# Mutating a nanobody against an oxidoreductase-like protein

The target was an oxidoreductase-like protein from Lasiosphaeriaceae, or possibly one domain of it.

Target sequence: MGLLGFFGQSEADKRATEIRTGTVAPKRAERQRCWEARDGFFACLDAHEIIDPVKDEKAAGRACAKENVKFEQDCAREWVTYFKKWRVQDIRKRARLEALQAQGATKMDVNSDFAARR

Starting nanobody (VHH, numbered sequentially along the chain): QVQLVESGGGLVQPRGSLRLSCAASGFTSSISLVSWYRQAPGKEREMVSTIFIDFDDTNYSDSVKGRFTISRDNAKNTVYLHMNSLKPEDTAVYYCNADYGPDSPWGQGTQVTVSS

Predicted starting complex, target first:
Amino acid sequence: MGLLGFFGQSEADKRATEIRTGTVAPKRAERQRCWEARDGFFACLDAHEIIDPVKDEKAAGRACAKENVKFEQDCAREWVTYFKKWRVQDIRKRARLEALQAQGATKMDVNSDFAARR
Amino acid sequence: QVQLVESGGGLVQPRGSLRLSCAASGFTSSISLVSWYRQAPGKEREMVSTIFIDFDDTNYSDSVKGRFTISRDNAKNTVYLHMNSLKPEDTAVYYCNADYGPDSPWGQGTQVTVSS
Repeated sequence: MGLLGFFGQSEADKRATEIRTGTVAPKRAERQRCWEARDGFFACLDAHEIIDPVKDEKAAGRACAKENVKFEQDCAREWVTYFKKWRVQDIRKRARLEALQAQGATKMDVNSDFAARR
Repeated sequence: QVQLVESGGGLVQPRGSLRLSCAASGFTSSISLVSWYRQAPGKEREMVSTIFIDFDDTNYSDSVKGRFTISRDNAKNTVYLHMNSLKPEDTAVYYCNADYGPDSPWGQGTQVTVSS
């Protein structure tokens, strides 16, 4: 990358750092990039059958490093932490619902709206 | 849909205290994460504090750490921001927001003014 190209990227890098550290709240487009990056990382984890990228950090890093780097670059640090924890809970919730359905239990009212998926 | 309504703002003197409330409304929703932000005149909105409701875990920006405490009341479906040792630089409109996705709307906010 040339010095002139780096100058333009330096401004974008400053904004990304401000978002990651919470110095500024992300605007709508920046939130969209964060959610897309999360989805890309989670899709990679799914493809490699990794549930918990924190407990299995080495396996996730070997298989999905590029996706995790983009996720961590595009989202606030606190949101990255939250989404990684949320993934584990979401997978466990879906597994519990499937087990209850297999037993013929009345379908539980799962919060399928916002928090369960996002 | 969930709507978040901020309240509890007001005019306070330096070193004073104030409690902000973030009340959720909506029949079918649950909230897993709530963040407080603030926006001072002429500045961009910045993060203040986050509570991860499912984990009872909290985070604070460096500018408020040790002075502000975020908490929740499950019975009232409400998140609080307890602000102590207030400074003039804490003057801002305070907003709460939840994990609805990239399009989660901002509320009207609640004005906190710390006299100089």

Every structure and binding effect described here was predicted by computation, not measured.

## 1. P102I

The first candidate put isoleucine in place of Pro102, a residue in the binder's CDR3 that rested against target Arg31, Gln32 and Trp35. It ranked worse than the starting design, which remained the reference. No reliable pose emerged, so the contacts of Ile102 were unknown. Proline restricts the backbone in a way isoleucine cannot, and the loop may have needed that constraint.

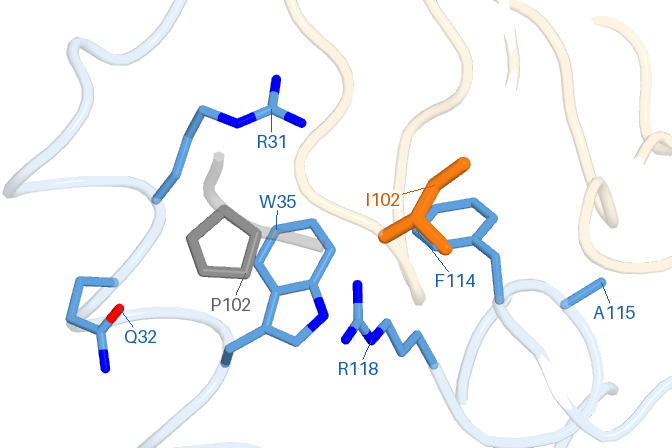
P102I near target Arg31, Gln32 and Trp35, with the old side chain in gray, the new one in orange and target residues in blue. These views use one predicted model apiece and draw its polar contacts as dashes; some don't hold up in repeat predictions, and the text doesn't count them.

## 2. S104G

Binder Ser104, also in CDR3, only grazed target Arg31. Changing it to glycine made computed binding go down, and the nanobody could not be placed with confidence. So marginal a contact explained little, although the extra backbone freedom of glycine could have loosened the loop.

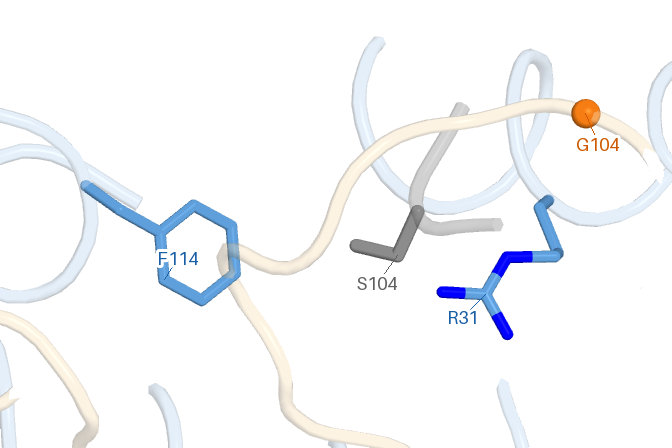
S104G with target Arg31 and Phe114.

## 3. P102V

Valine was tried at binder position 102, where proline met target Arg31, Gln32 and Trp35. The candidate was a poorer predicted binder and had no dependable pose. Valine is hydrophobic and close to proline in size, which suggested that the ring mattered for its shape or rigidity, beyond simply supplying nonpolar surface.

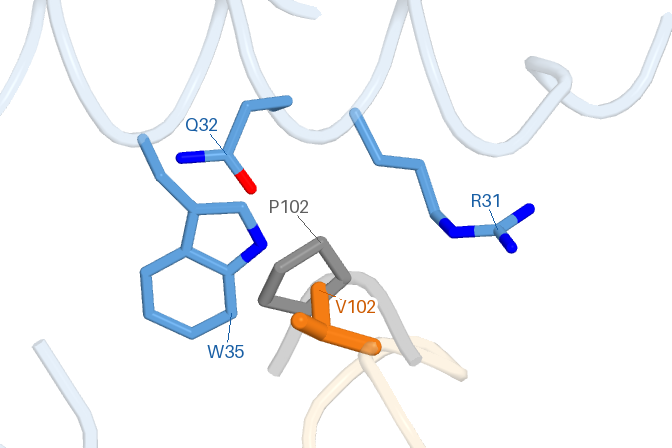
P102V beside target Arg31, Gln32 and Trp35.

## 4. D103G

This mutation removed the side chain of Asp103 in the binder's CDR3, which formed a salt bridge with target Arg28. The modelled interaction got weaker, and its geometry was uncertain. Loss of the charge pair was the simplest explanation, but glycine also adds flexibility, and the two effects could not be separated.

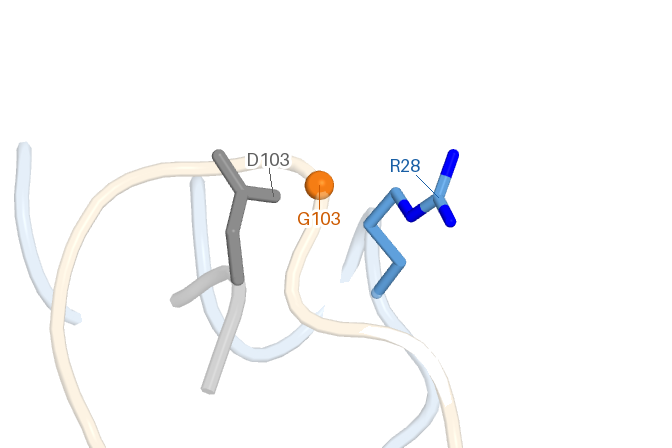
D103G with target Arg28.

## 5. F55E

Phe55 in the binder's CDR2 lay against target Lys85 and Gln89. Its replacement by glutamate was expected to reduce affinity. The prediction gave no trustworthy arrangement of the complex. A carboxylate could in principle pair with Lys85, but a broad ring covering the aliphatic parts of these target side chains was probably worth more.

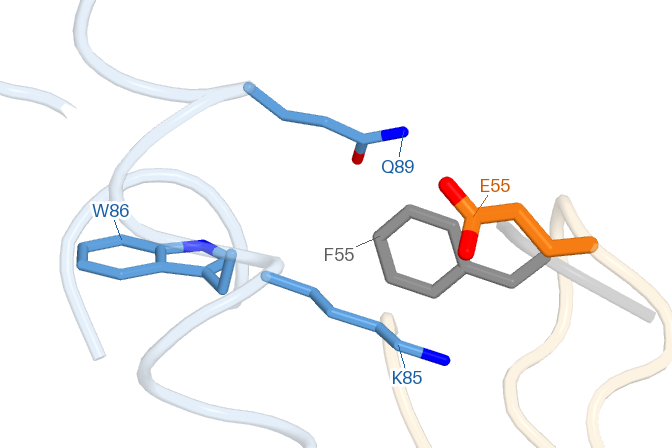
F55E near target Lys85, Trp86 and Gln89, overlaid on the reference pose.

## 6. S104D

Aspartate replaced binder Ser104, which lightly brushed target Arg31. The candidate ranked worse, with no settled binding mode to inspect. A nearby arginine was evidently not enough to make an acid useful. Since glycine had also lost ground, the position may have suited a small, neutral, polar side chain.

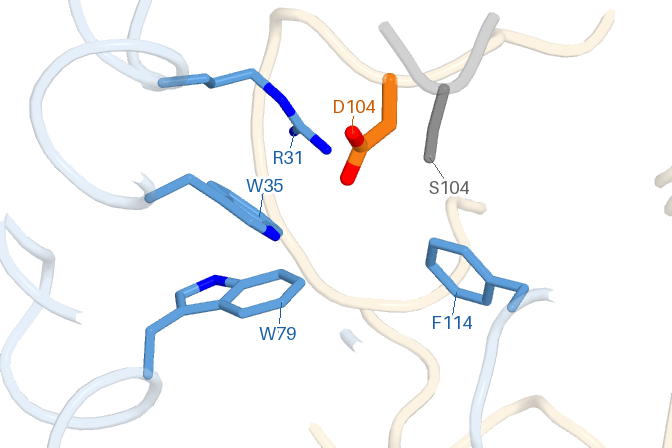
S104D with target Arg31, Trp35 and Trp79.

## 7. G101Y

Gly101 in the binder's CDR3, linked to target Arg31 by a backbone hydrogen bond, became tyrosine. Computed binding fell, and the starting design was still the reference. The pose was too uncertain to assign new contacts. Glycine allows tight turns and close approach, and a bulky ring might have interfered with either.

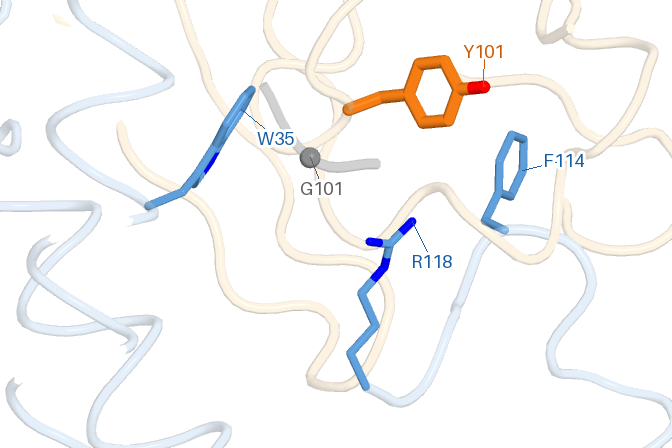
G101Y near target Trp35, Phe114 and Arg118.

## 8. F52A

Phe52 in the binder's CDR2 pressed against target Glu78 and Tyr82, and this candidate cut it back to alanine. It ranked far better and became the reference, so F52A was carried forward.

Ala52 made only glancing contact with target Tyr82, and binder Arg45 lost its packing against target Ala25. Those losses did not explain the gain. One plausible reading was that the ring had been too bulky for its place and had kept neighbouring binder residues from settling onto the target helix.

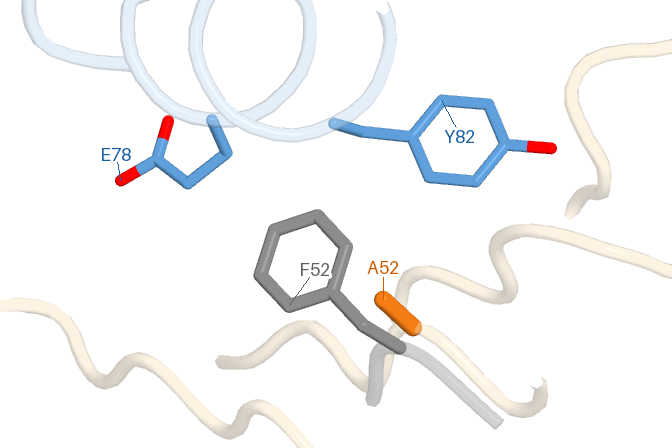
F52A beside target Glu78 and Tyr82.

## 9. L33F

Leu33 in the binder's CDR1 nestled against target Trp79 and Tyr82. With phenylalanine there, the modelled interaction became far weaker than that of the F52A reference.

Phe33 touched target Trp79 and Phe83, and the pose shifted. Binder Thr50 gained packing and a backbone hydrogen bond with target Tyr82, and binder Arg45 again leaned on target Ala25. However, binder Ser32 lost its hydrogen bond and packing with Tyr82, and binder Met47 lost its packing against target Gly22. The larger side chain appeared to fit only by displacing the nanobody.

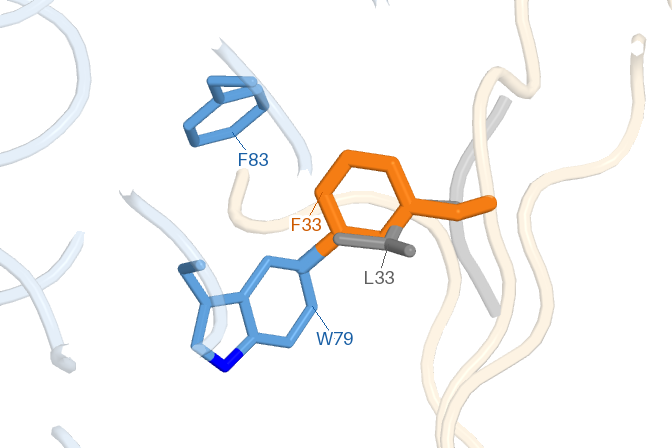
L33F with target Trp79 and Phe83, the earlier binder overlaid on the new pose.

## 10. S104Q

In the F52A reference, binder Ser104 had a backbone hydrogen bond with target Arg31. Mutating it to glutamine gave a far poorer predicted binder. Gln104 scarcely reached Arg31, and the hydrogen bond was gone. Together with the glycine and aspartate results, this suggested that serine's compact side chain helped hold the local backbone in position.

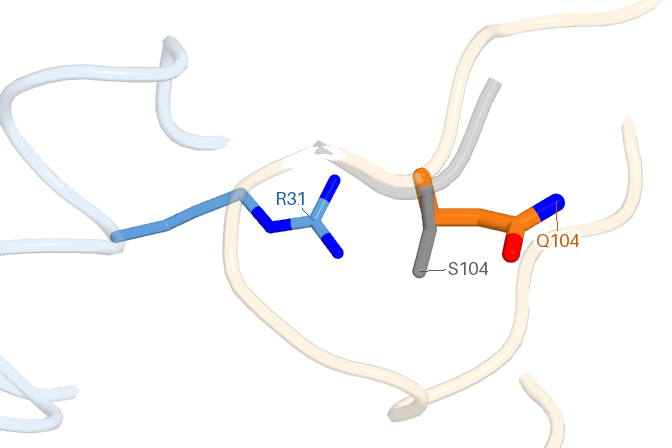
S104Q next to target Arg31.

## 11. L33Y

Tyrosine was substituted for binder Leu33, the neighbour of target Trp79 and Tyr82. Computed binding dropped sharply, and no well-defined complex was obtained. As with phenylalanine, an aromatic ring was probably too large or too flat for a space that accommodated branched leucine.

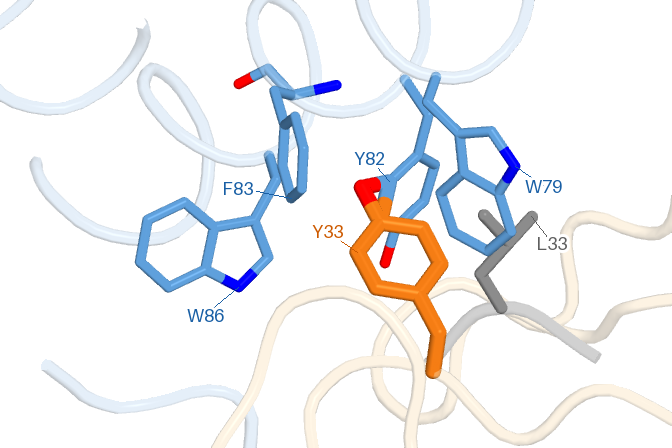
L33Y among target Trp79, Tyr82, Phe83 and Trp86.

## 12. F55H

Histidine replaced binder Phe55, which in this reference contacted target Tyr82 and Trp86 as well as Lys85 and Gln89. The mutation was expected to reduce affinity greatly. Where the histidine would sit could not be established. It is aromatic but smaller and more polar than phenylalanine, so this result and the glutamate one both pointed to a need for a large hydrophobic face.

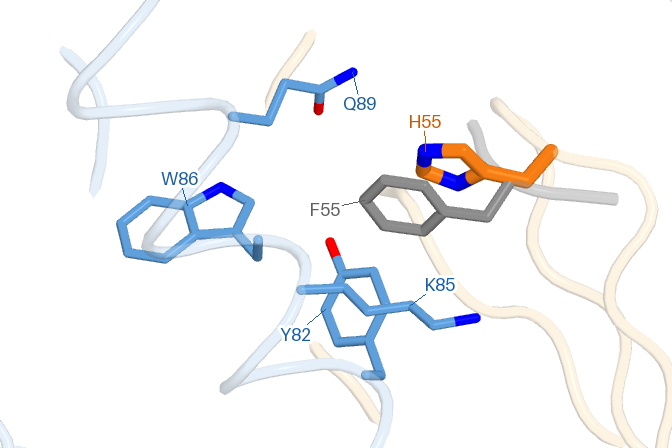
F55H near target Tyr82, Lys85, Trp86 and Gln89, overlaid on the reference pose.

## 13. D99F

Asp99 in the binder's CDR3 sat against target Trp79 and had a backbone hydrogen bond with target Arg118. Exchanging it for phenylalanine strengthened the modelled interaction, and F52A/D99F became the reference.

Phe99 kept the Trp79 contact and added one with target Arg31, while the bond to Arg118 disappeared. A phenyl ring can lie favorably against both tryptophan and arginine. It probably also avoided the cost of stripping water from a carboxylate next to a nonpolar surface.

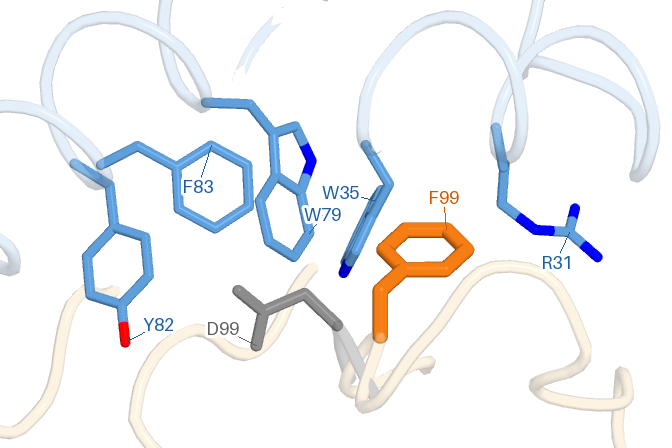
D99F with target Arg31, Trp35, Trp79, Tyr82 and Phe83.

## 14. L33F

Phenylalanine was tried again in place of binder Leu33, still in contact with target Trp79 and Tyr82, now in the F52A/D99F background. The candidate ranked worse.

Phe33 touched both residues and target Phe83, but the pose moved once more. Binder Ala24 and Thr28 met target Phe114, and binder Ile31 gained a backbone hydrogen bond with target Arg117. Meanwhile, packing was lost between binder Met47 and target Gly22, and between binder Phe55 and target Tyr82. New contacts near the target's C-terminus apparently did not compensate for disturbing the main site.

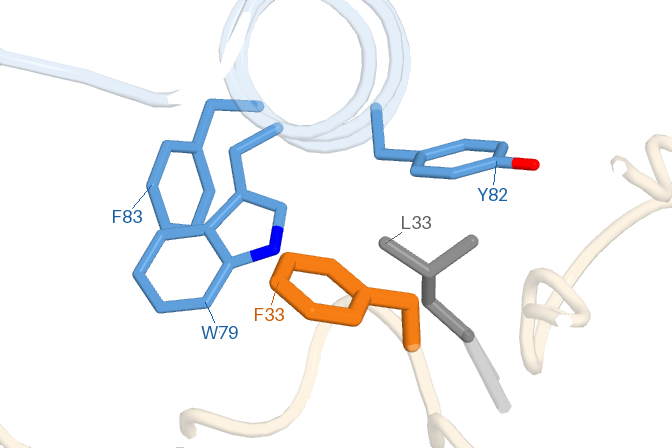
L33F beside target Trp79, Tyr82 and Phe83.

## 15. T28I

Thr28 in the binder's CDR1 had no persistent contact with the target and was changed to isoleucine. Computed binding was essentially unchanged, and the mutation was not kept. Ile28 likewise found no steady partner, consistent with a position outside the interface. The backbone hydrogen bond between binder Ser104 and target Arg31 was lost at no evident cost, so that bond alone was unlikely to explain the S104Q result.

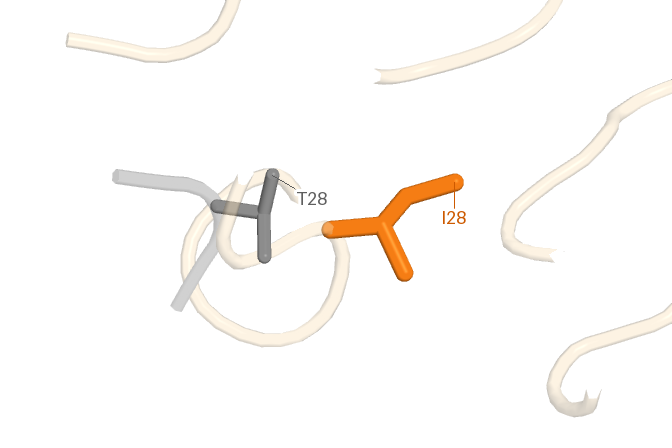
T28I, with no target residue near enough to be drawn.

## 16. S32G

Ser32 in the binder's CDR1 lay against target Tyr82 and hydrogen-bonded to it. Replacing it with glycine was expected to enhance affinity, and the reference became S32G/F52A/D99F.

Gly32 hardly touched Tyr82, so the contacts did not account for the improvement. As at binder position 52, a smaller residue may have eased crowding around that tyrosine. Alternatively, glycine may have let CDR1 adopt a more relaxed conformation.

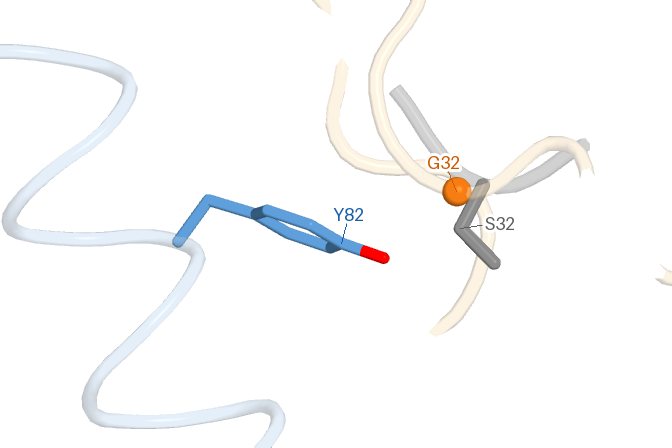
S32G next to target Tyr82.

## 17. A52F

This candidate restored phenylalanine at binder position 52, where alanine just skimmed target Tyr82. It was a far poorer predicted binder, and alanine was retained.

The ring again met target Glu78 and Tyr82, and binder Asn59 gained a hydrogen bond to Glu78, but binder Phe55 lost contact with target Trp86. The preference for alanine therefore held in a second background. The lost contact supported the idea that bulk at position 52 kept Phe55 from seating fully.

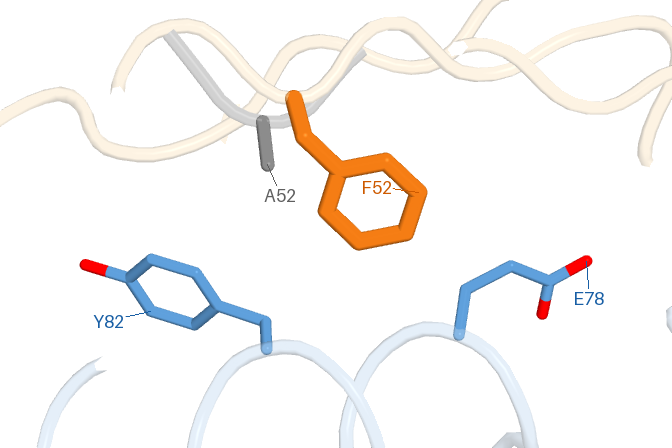
A52F with target Glu78 and Tyr82.

## 18. P102V

Valine was retested at binder Pro102, which now had a backbone hydrogen bond with target Arg31 in addition to resting on Arg31, Gln32 and Trp35. The candidate ranked far worse.

Val102 made no lasting contact with the target, and the pose shifted. Binder Phe99 and Tyr100 reached target Pro26, and Tyr100 also met target Arg31. This rearrangement fitted the earlier inference that proline shaped CDR3 for the target helix.

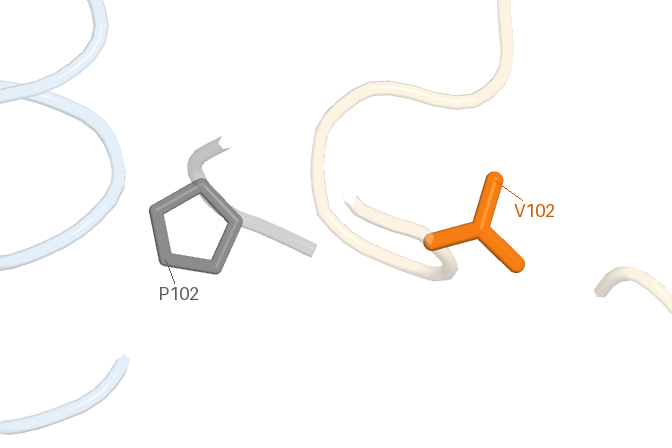
P102V with the earlier binder overlaid on the new pose and no target residue close enough to be drawn.

## The best design

The best design overall was candidate 16, S32G/F52A/D99F. It ranked far better than the starting nanobody, and its interface was predicted with confidence.

Final sequence: QVQLVESGGGLVQPRGSLRLSCAASGFTSSIGLVSWYRQAPGKEREMVSTIAIDFDDTNYSDSVKGRFTISRDNAKNTVYLHMNSLKPEDTAVYYCNAFYGPDSPWGQGTQVTVSS

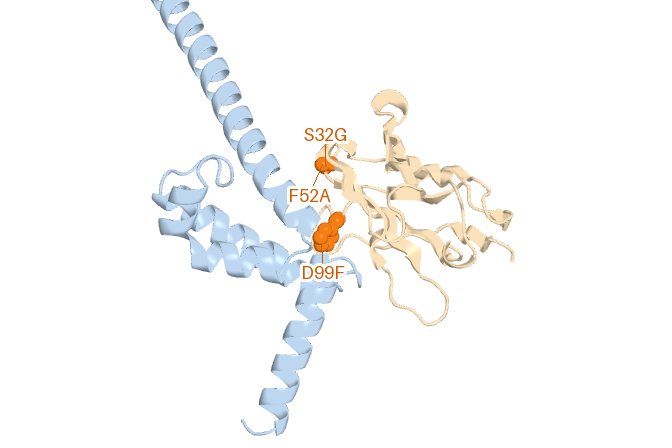
The whole final complex, with the target in pale blue, the binder in pale orange and the S32G/F52A/D99F changes as orange spheres.

## What this target wants from a binder

Along the target helix from Glu78 to Gln89, the predictions favored hydrophobic side chains of the appropriate size. Binder Leu33 fitted against target Trp79 and Tyr82, while binder Phe55 covered target Tyr82, Lys85, Trp86 and Gln89. Beside them, glycine at binder position 32 and alanine at 52 did better than larger residues that touched Tyr82 more closely, probably because they left room.

On the target helix from Arg28 to Trp35, the predictions favored a CDR3 with phenylalanine at 99, which in the final model contacted target Arg31 and Trp35 as well as Trp79. They also favored keeping binder Pro102 against that helix, Asp103 paired with target Arg28, and the small Gly101 and Ser104 on either side.

The binder's framework held a target loop. Binder Arg45 and Met47 made backbone-to-backbone hydrogen bonds with target Ala25 and Gly22, respectively, with binder Tyr37 and Trp106 against Ala25 and binder Glu44 against target Val24. In CDR2, binder Asp57 formed a salt bridge with target Lys85. None of these positions was mutated, so their preferences remained untested.

The predictions argued against aromatic rings at binder positions 33, 52 and 101, polar or charged replacements for Phe55, branched aliphatic substitutes for Pro102, and removal of the acid at 103. Added contacts were a poor guide to computed binding, since every candidate seen to shift the pose gained some and still ranked worse.